Target, a histidine kinase/HSP90-like ATPase domain-containing protein from Actinoplanes: MSPLRMLAPPAHTRVLLTWELTSDTDLRVVRDGILRYLVSVSPGPEDPSAGPAVAEAICLVMTELAGNALRHGSPPVVVRLLSDEACYLLDVSDHDVDGVPRQPEPHPDFRAGGRGLRIALSMAEQVCWHVDGDAKHVWATFRRHDVVPPC

Starting binder, a 126-residue nanobody: EVQLVESGGGVVQPGGSLRLSCAASGFTLKFWAMYWYRQAAGIERELIASIEPDGTTDYVKSVKGRFTISRDNSENTMYLQMNSLRAEDTGLYYCAKLRDGINNDADPNDRELFYWGQGTLVTVSS

In silico complex, binder last:
């Protein structure tokens, strides 16, 4: 496995949503909350129950990152959705500051059965990590609009 | 379970000072925006001060310059330092935390979106 790049996230993002998770927390609740929020701020009148394509990517990456933090990290695990003018930022933190996050290498015999961490991370524009005090953060960016520069 | 316990209220003369405490349990205070509200008799609770996880603070005009919100993350406790108290500051003071997954820009008057403490009474009288 290759380590994720260590880089501080973009400055001046605004926190939109926060969850503090324990090992007993159902990630479905977080996913539903992210989807509900992003549908509510979407300008799409066609089907208000459908999330935008970016919401599906954010939810898949959230499930992998938060699930990994709950299985292998140190609580508390905090999930945040943030934004600036161009991007959404998903931030997943835990307190395992010594563990280096890694992405899996591609494997030719890998069977599809659900989304693996590698596939989910490919849906983000950028995935990095950093330590801030006693917390380790894995963060991912997603474009809000297709005409702006990359996050 | 999320719990908020306010303390430090009391009777004080105009021009005096008080420091309120909000002891938090069931969540990690440093990750959350936190809020102080007050409620005078016969009036709805009103937001008076907030502190963001990054330390950014905000105040309503009537308390700005007199009140200071702060926190001690090692004690999981938020504070409100109240100086130059006036009679109109009399009321019940609550700390509040937004529920998980609620939009940070939610209506501050929608009380069902928050966890609340029981309040601590501040009386400013001569």
């Amino acid at each position: 496995m290759s380590p994720l790049r260590m880089l501080a996230p973009p400055a001046h993002t605004r926190v939109l949503l926060t969850w503090e998770l324990t090992s007993d927390t159902d990630l479905r609740v977080v996913r539903d909350g992210i989807l509900r929020y992003l549908v509510s701020v979407s300008p799409g009148p066609e089907d208000p129950s459908a999330g935008p394509a970016v919401a599906e990517a954010i939810c898949l990456v959230m499930t992998e990152l938060a699930g990994n933090a709950l299985r292998h990290g140190s609580p508390p695990v905090v999930v945040r959705l943030l934004s600036d003018e161009a991007c959404y930022l998903l931030d997943v933190s835990d307190h395992d500051v010594d563990g280096v996050p890694r992405q899996p290498e591609p494997h030719p015999d890998f069977r599809a059965g659900g989304r693996g961490l590698r596939i989910a991370l490919s849906m983000a524009e950028q995935v990095c990590w950093h330590v801030d005090g006693d917390a380790k953060h894995v963060w991912a960016t997603f474009r809000r609009h297709d005409v702006v520069p990359p996050c | 379970e999320v719990q908020l316990v306010e303390s430090g209220g009391g009777v004080v003369q105009p021009g005096g000072s008080l420091r309120l405490s909000c002891a938090a349990s069931g969540f990690t205070l440093k990750f959350w925006a936190m809020y102080w509200y007050r409620q005078a008799a016969g009036i709805e609770r009103e937001l008076i001060a907030s502190i963001e996880p990054d330390g950014t603070t905000d105040y309503v005009k009537s308390v700005k310059g007199r009140f200071t919100i702060s926190r001690d993350n090692s004690e999981n406790t938020m504070y409100l330092q109240m100086n130059s108290l006036r009679a109109e500051d009399t009321g019940l003071y609550y700390c509040a935390k937004l529920r998980d997954g609620i939009n940070n820009d939610a209506d501050p008057n929608d009380r069902e979106l928050f966890y609340w403490g029981q309040g601590t009474l501040v009386t400013v009288s001569s």

The site centred on the target strand from V15 to E20, with helix residue Y37 and a patch around P76, V78, H95 and D134 nearby. The nanobody's CDR1 met that patch and the E20 end of the strand, while CDR3 ran along the strand. Numbering is sequential along each chain and follows no antibody scheme. All structures and effects described here were computed, and none was measured. Each round mutated the parent, meaning the best design at that point.

Round 1. As a result of T28R+N104F, much of the predicted affinity was lost. In the parent, T28 in CDR1 hydrogen-bonded to target E20, and N104 in CDR3 to the backbone of target V15 and L16. The variant could not be placed reliably, and either bulky replacement, or both, may have been responsible.

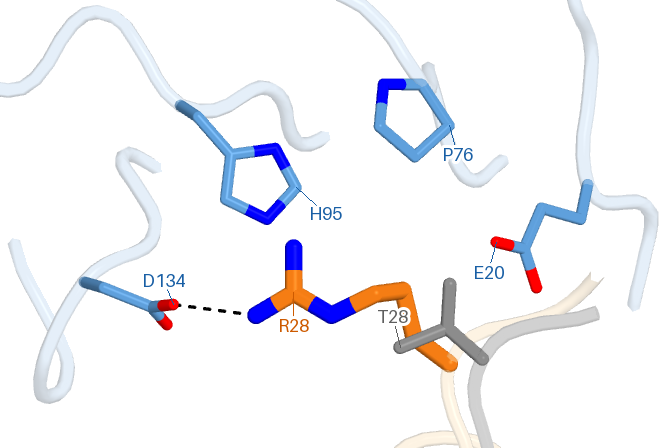
T28R near target E20, P76, H95 and D134, with the old side chain gray, the new one orange and target residues blue. Dashes in these pictures mark polar contacts in a single prediction; some don't hold up in repeat predictions, and the text doesn't count them.

Round 2. For the W32L variant, predicted affinity fell sharply relative to the parent. W32 in CDR1 had lain against target T18, W19 and E20 and hydrogen-bonded to E20. Leucine has neither the broad ring nor a side-chain donor, which may explain why no convincing complex emerged.

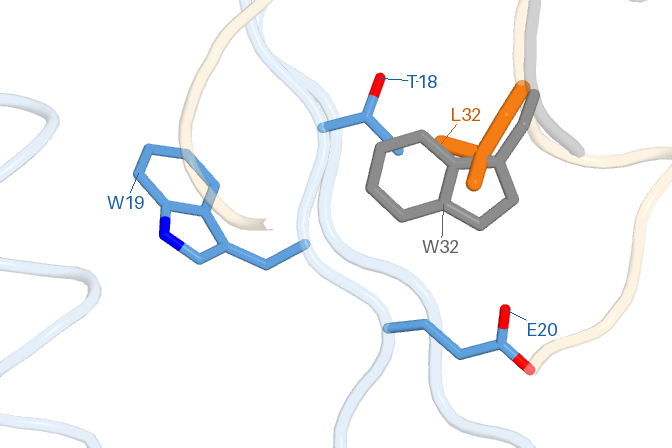
W32L laid onto the parent's pose, with target T18, W19 and E20.

Round 3. The T28Y mutant was classed as roughly neutral for predicted affinity. Tyrosine kept the backbone hydrogen bond to target E20 and traded threonine's side-chain bond for packing against target E20 and P76. The exchange apparently balanced out, and T28 stayed.

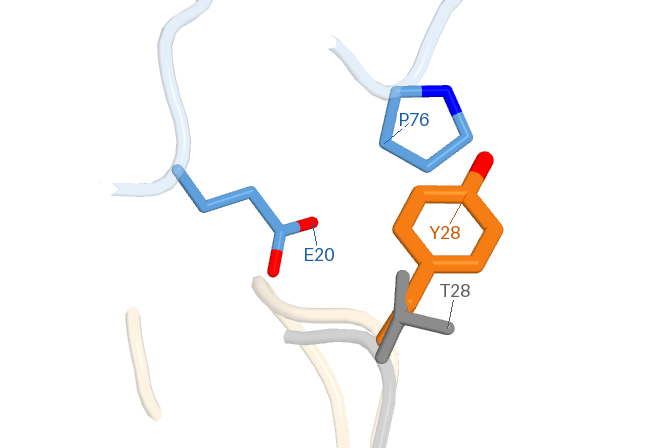
T28Y beside target E20 and P76.

Round 4. Grafting F27Y onto the parent left its modelled grip about the same. Either ring at this CDR1 position only grazed target E20, so the added hydroxyl probably had little to act on. The mutation was not kept.

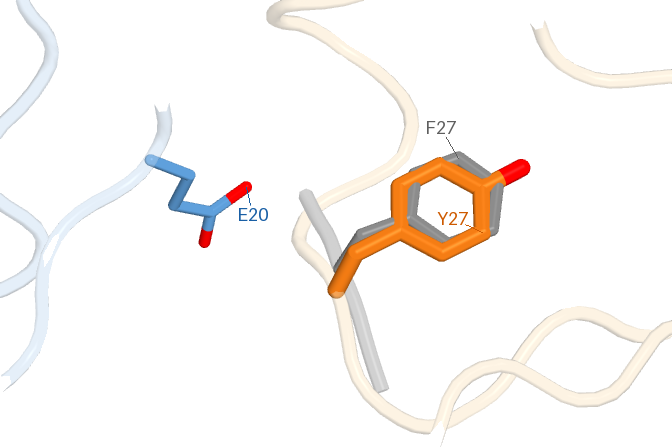
F27Y with target E20.

Round 5. With G101F in place, the binder was predicted to bind far worse. G101 in CDR3 had paired backbone to backbone with target T18, whereas the variant had no dependable pose. Such a close approach probably leaves no room for a ring.

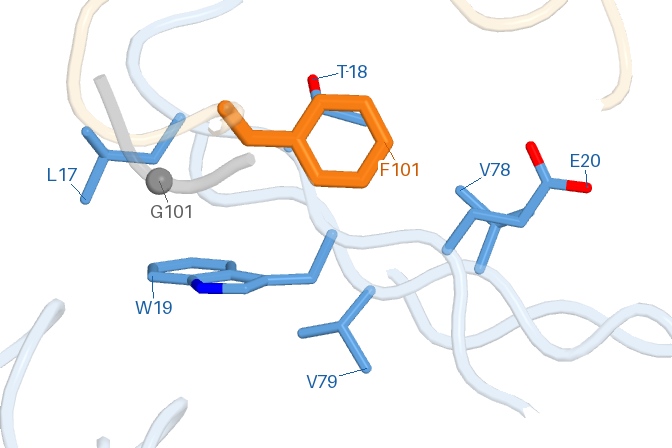
G101F laid onto the parent's pose, with target L17 to E20, V78 and V79.

Round 6. With D100Q, predicted affinity was essentially neither gained nor lost. Like aspartate, glutamine at this CDR3 position rested on target W19 and hydrogen-bonded to the backbone of target E20, suggesting that the negative charge was dispensable. The parent retained D100.

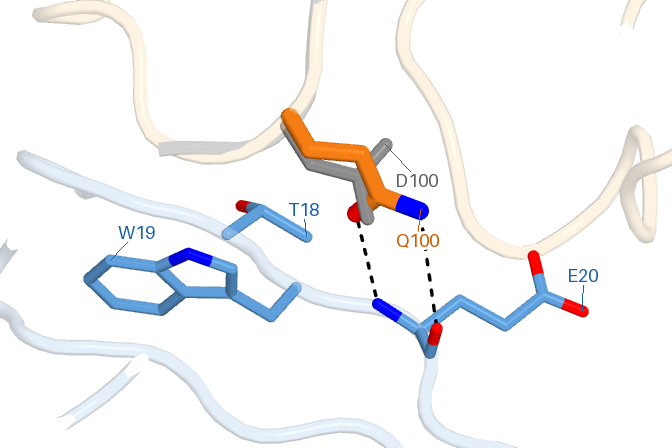
D100Q with target T18, W19 and E20.

Round 7. For the N104D variant, computed affinity fell, and its placement was uncertain. N104 had packed against target V15 and hydrogen-bonded to its backbone. Aspartate is similar in shape, but its charged side chain cannot donate a hydrogen bond and would likely be a poor partner for a backbone carbonyl.

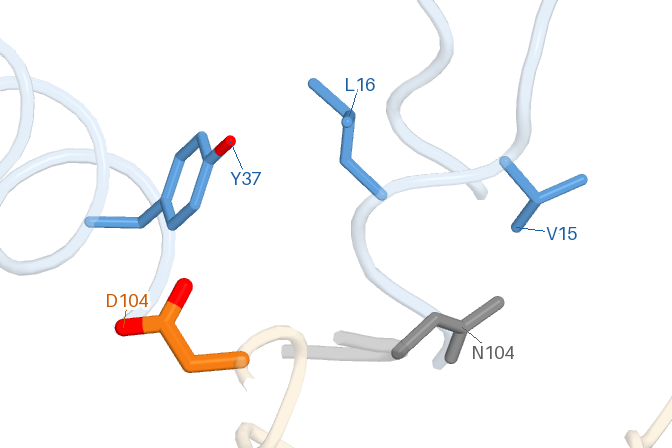
N104D laid onto the parent's pose, with target V15, L16 and Y37.

Round 8. The prediction classed D100W as strongly affinity-reducing. No trustworthy pose was obtained. Tryptophan may be too bulky to sit against target W19 while also bonding to the E20 backbone, as aspartate and glutamine had done.

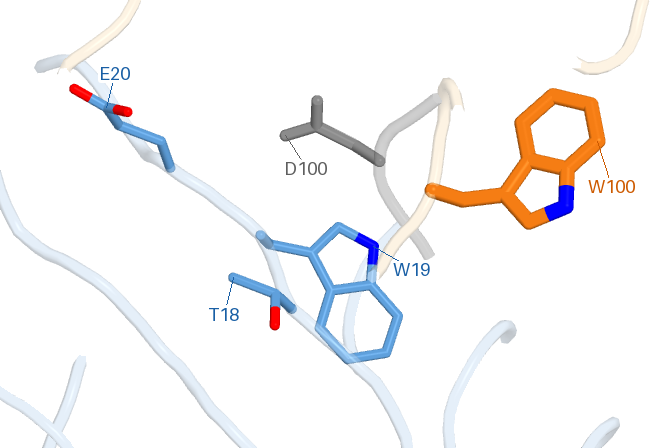
D100W laid onto the parent's pose, with target T18, W19 and E20.

Round 9. Introducing D100R greatly loosened the parent's predicted grip and left the binding geometry unresolved. Since neutral glutamine had been tolerated beside target W19 and E20, arginine's length or positive charge was a likelier cause than loss of the acid.

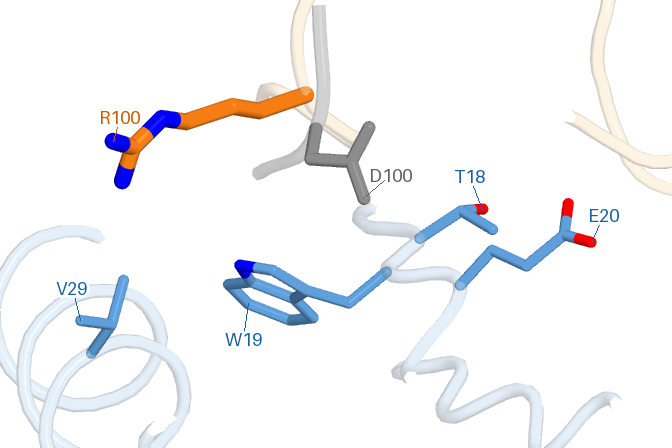
D100R laid onto the parent's pose, with target T18, W19, E20 and V29.

Round 10. With N103P in place, the binder was expected to bind better, and it became the parent. N103 in CDR3 had packed against target Y37, while proline reached both Y37 and L17. Its nonpolar ring suits those side chains and may also have steadied the loop. The improvement came despite the loss of a salt bridge between binder D105 and target R14.

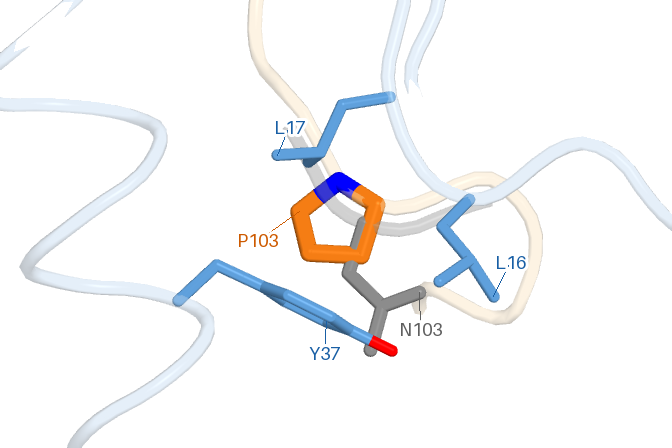
N103P with target L16, L17 and Y37.

Round 11. N104S brought no clear gain or loss of predicted affinity and was not carried forward. Serine gave up the packing on target V15 but kept the hydrogen bonds to the V15 and L16 backbone, and binder F31 gained a backbone hydrogen bond to target R80. Serine's side chain can donate a hydrogen bond, which may be why it fared better than aspartate.

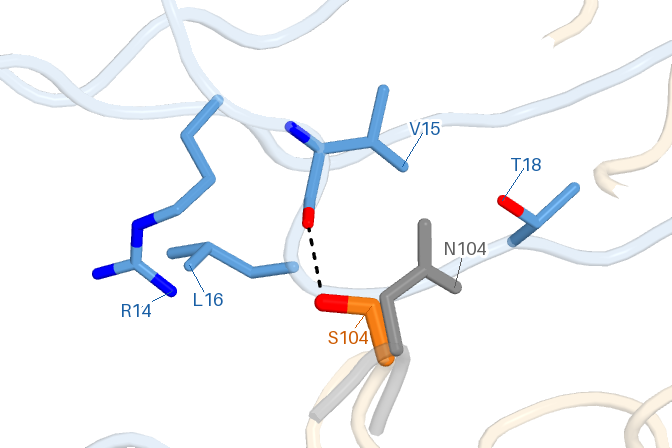
N104S with target R14, V15, L16 and T18.

Round 12. For D100R, now on the parent carrying P103, modelled affinity again fell steeply. No reliable arrangement replaced aspartate's contacts with target W19 and E20, so the nearby proline evidently did not help the site accept arginine.

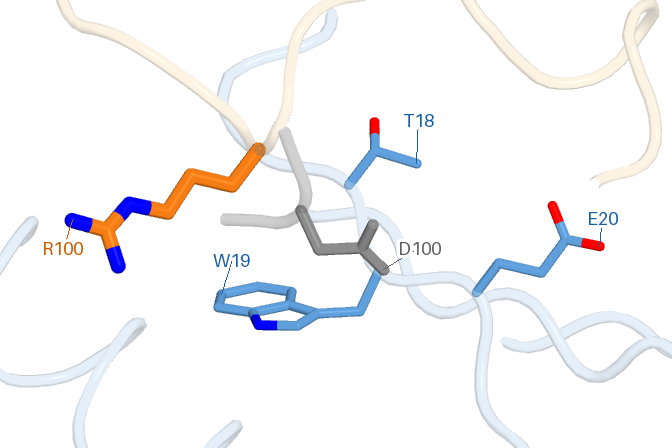
D100R laid onto the parent's pose, with target T18, W19 and E20.

Round 13. The D100A mutant was predicted to be strongly affinity-reducing, and it could not be positioned with confidence. A methyl group offers target W19 little surface and cannot hydrogen-bond to the E20 backbone. Excess bulk was therefore unlikely to be the only way to upset this position.

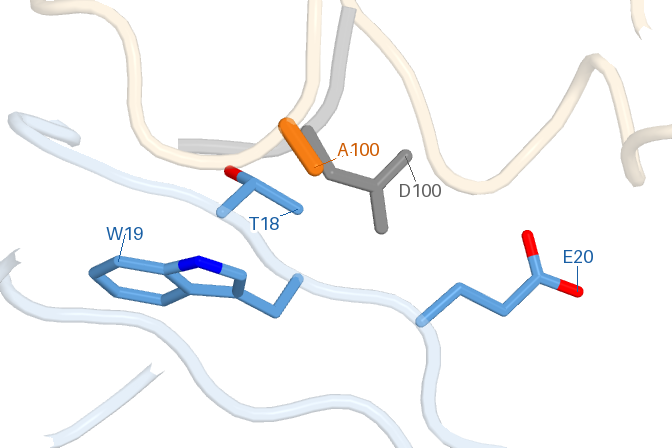
D100A with target T18, W19 and E20.

Round 14. Grafting I102V onto the parent improved its predicted grip, and the mutation was kept. Both side chains at this CDR3 position only brushed target L16 and L17, but binder N104 gained packing against L16. The smaller residue may have let the loop settle closer, though its own contacts did not explain the result.

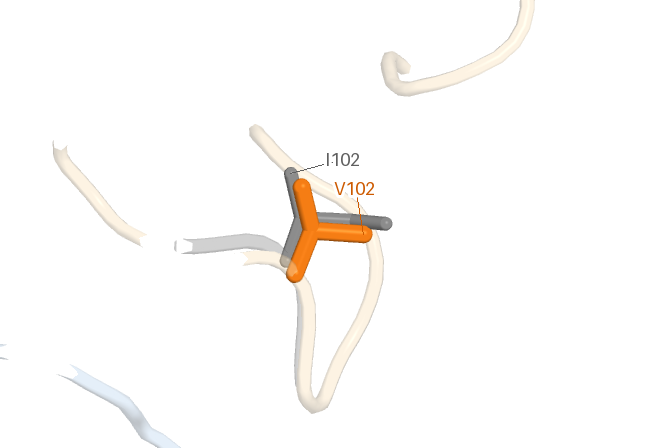
I102V, with no target residue close enough to be drawn.

Round 15. With D100T in place, binding was expected to be far weaker, and no well-defined complex was found. Threonine can form hydrogen bonds, but its short, branched side chain may not reach the backbone of target E20 while resting on W19. Polarity alone appeared insufficient.

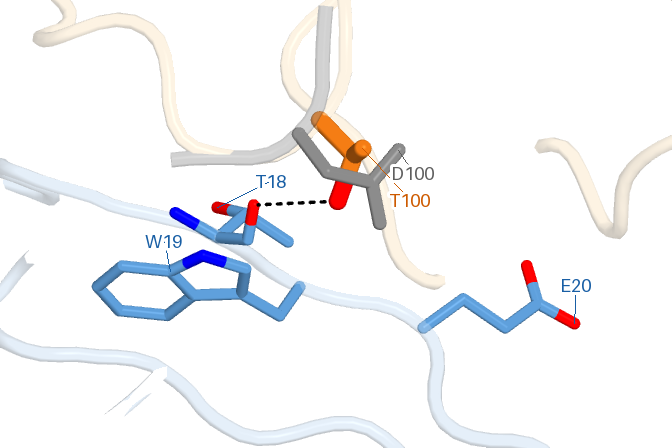
D100T with target T18, W19 and E20.

Round 16. As a result of P103W, a great deal of computed affinity was lost. Tryptophan still packed against target L17 and Y37 and also reached S40, so the contacts did not account for the loss. Proline's compactness or its restraint on the backbone may have mattered more than extra surface.

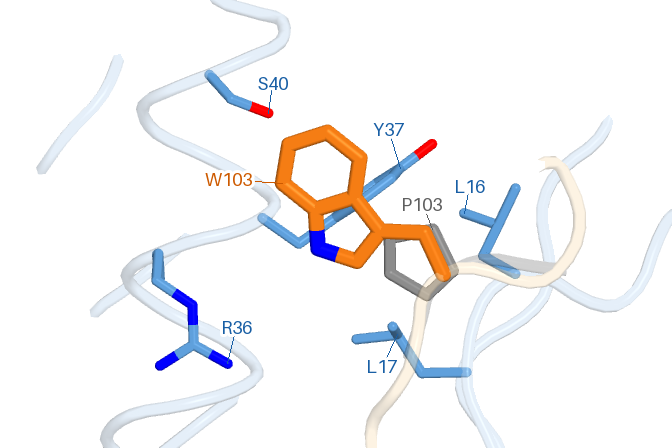
P103W with target L16, L17, R36, Y37 and S40.

Round 17. For the F31I+P53A variant, predicted affinity rose, and both mutations entered the parent. F31 in CDR1 had covered target P76, V78 and H95. Isoleucine packed against target E20 and V78 and kept the backbone hydrogen bond to R80 that the parent had by then, while binder T28 gained contact with target P76. Position 53 in CDR2 only skimmed target R80, before and after. CDR1 may have fitted more snugly, but neither mutation was tried alone, so the credit could not be divided.

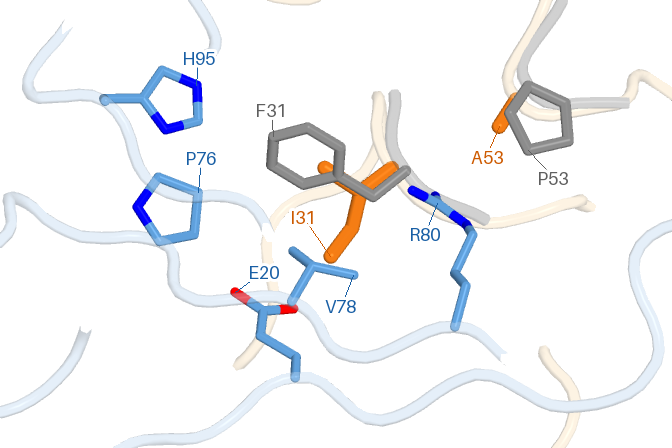
F31I+P53A with target E20, P76, V78, R80 and H95.

Round 18. G101Y was classed as strongly reducing predicted affinity. Like phenylalanine earlier, tyrosine gave no credible pose where glycine had bonded to the backbone of target T18. Crowding, or the loss of a backbone shape that glycine allows, would fit both results.

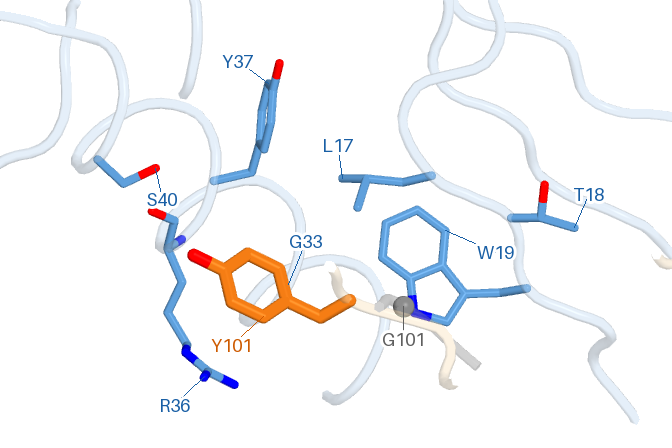
G101Y with target L17, T18, W19, G33, R36, Y37 and S40.

The best design overall carried F31I+P53A+I102V+N103P and was predicted to bind far better than the start, with a confidently modelled interface.

Its sequence: EVQLVESGGGVVQPGGSLRLSCAASGFTLKIWAMYWYRQAAGIERELIASIEADGTTDYVKSVKGRFTISRDNSENTMYLQMNSLRAEDTGLYYCAKLRDGVPNDADPNDRELFYWGQGTLVTVSS

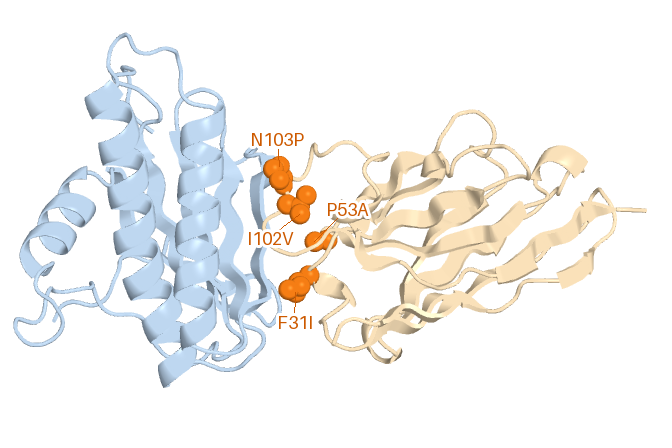
The whole final complex, with the target pale blue, the binder pale orange and side chains that differ from the start as orange spheres.

The predictions favored a binder whose CDR3 followed the target strand closely, with backbone hydrogen bonds from G101 to target T18 and from N104 to target L16. Binder position 100 suited aspartate or glutamine, which both touched target W19 and bonded to the E20 backbone. Position 104 suited a small hydrogen-bond donor, asparagine or serine. Valine was preferred to isoleucine at 102, and proline did best at 103, against target L17 and Y37.

In CDR1, the favored arrangement had W32 across target T18 to E20, and threonine or tyrosine at 28 beside E20. K30 formed a salt bridge with target D134 but was never varied, and I31 against target V78 was supported only in combination with A53. The predictions argued against aromatic rings at binder position 101, tryptophan at 103, aspartate at 104, leucine at 32, the T28R+N104F pair, and tryptophan, arginine, alanine or threonine at 100.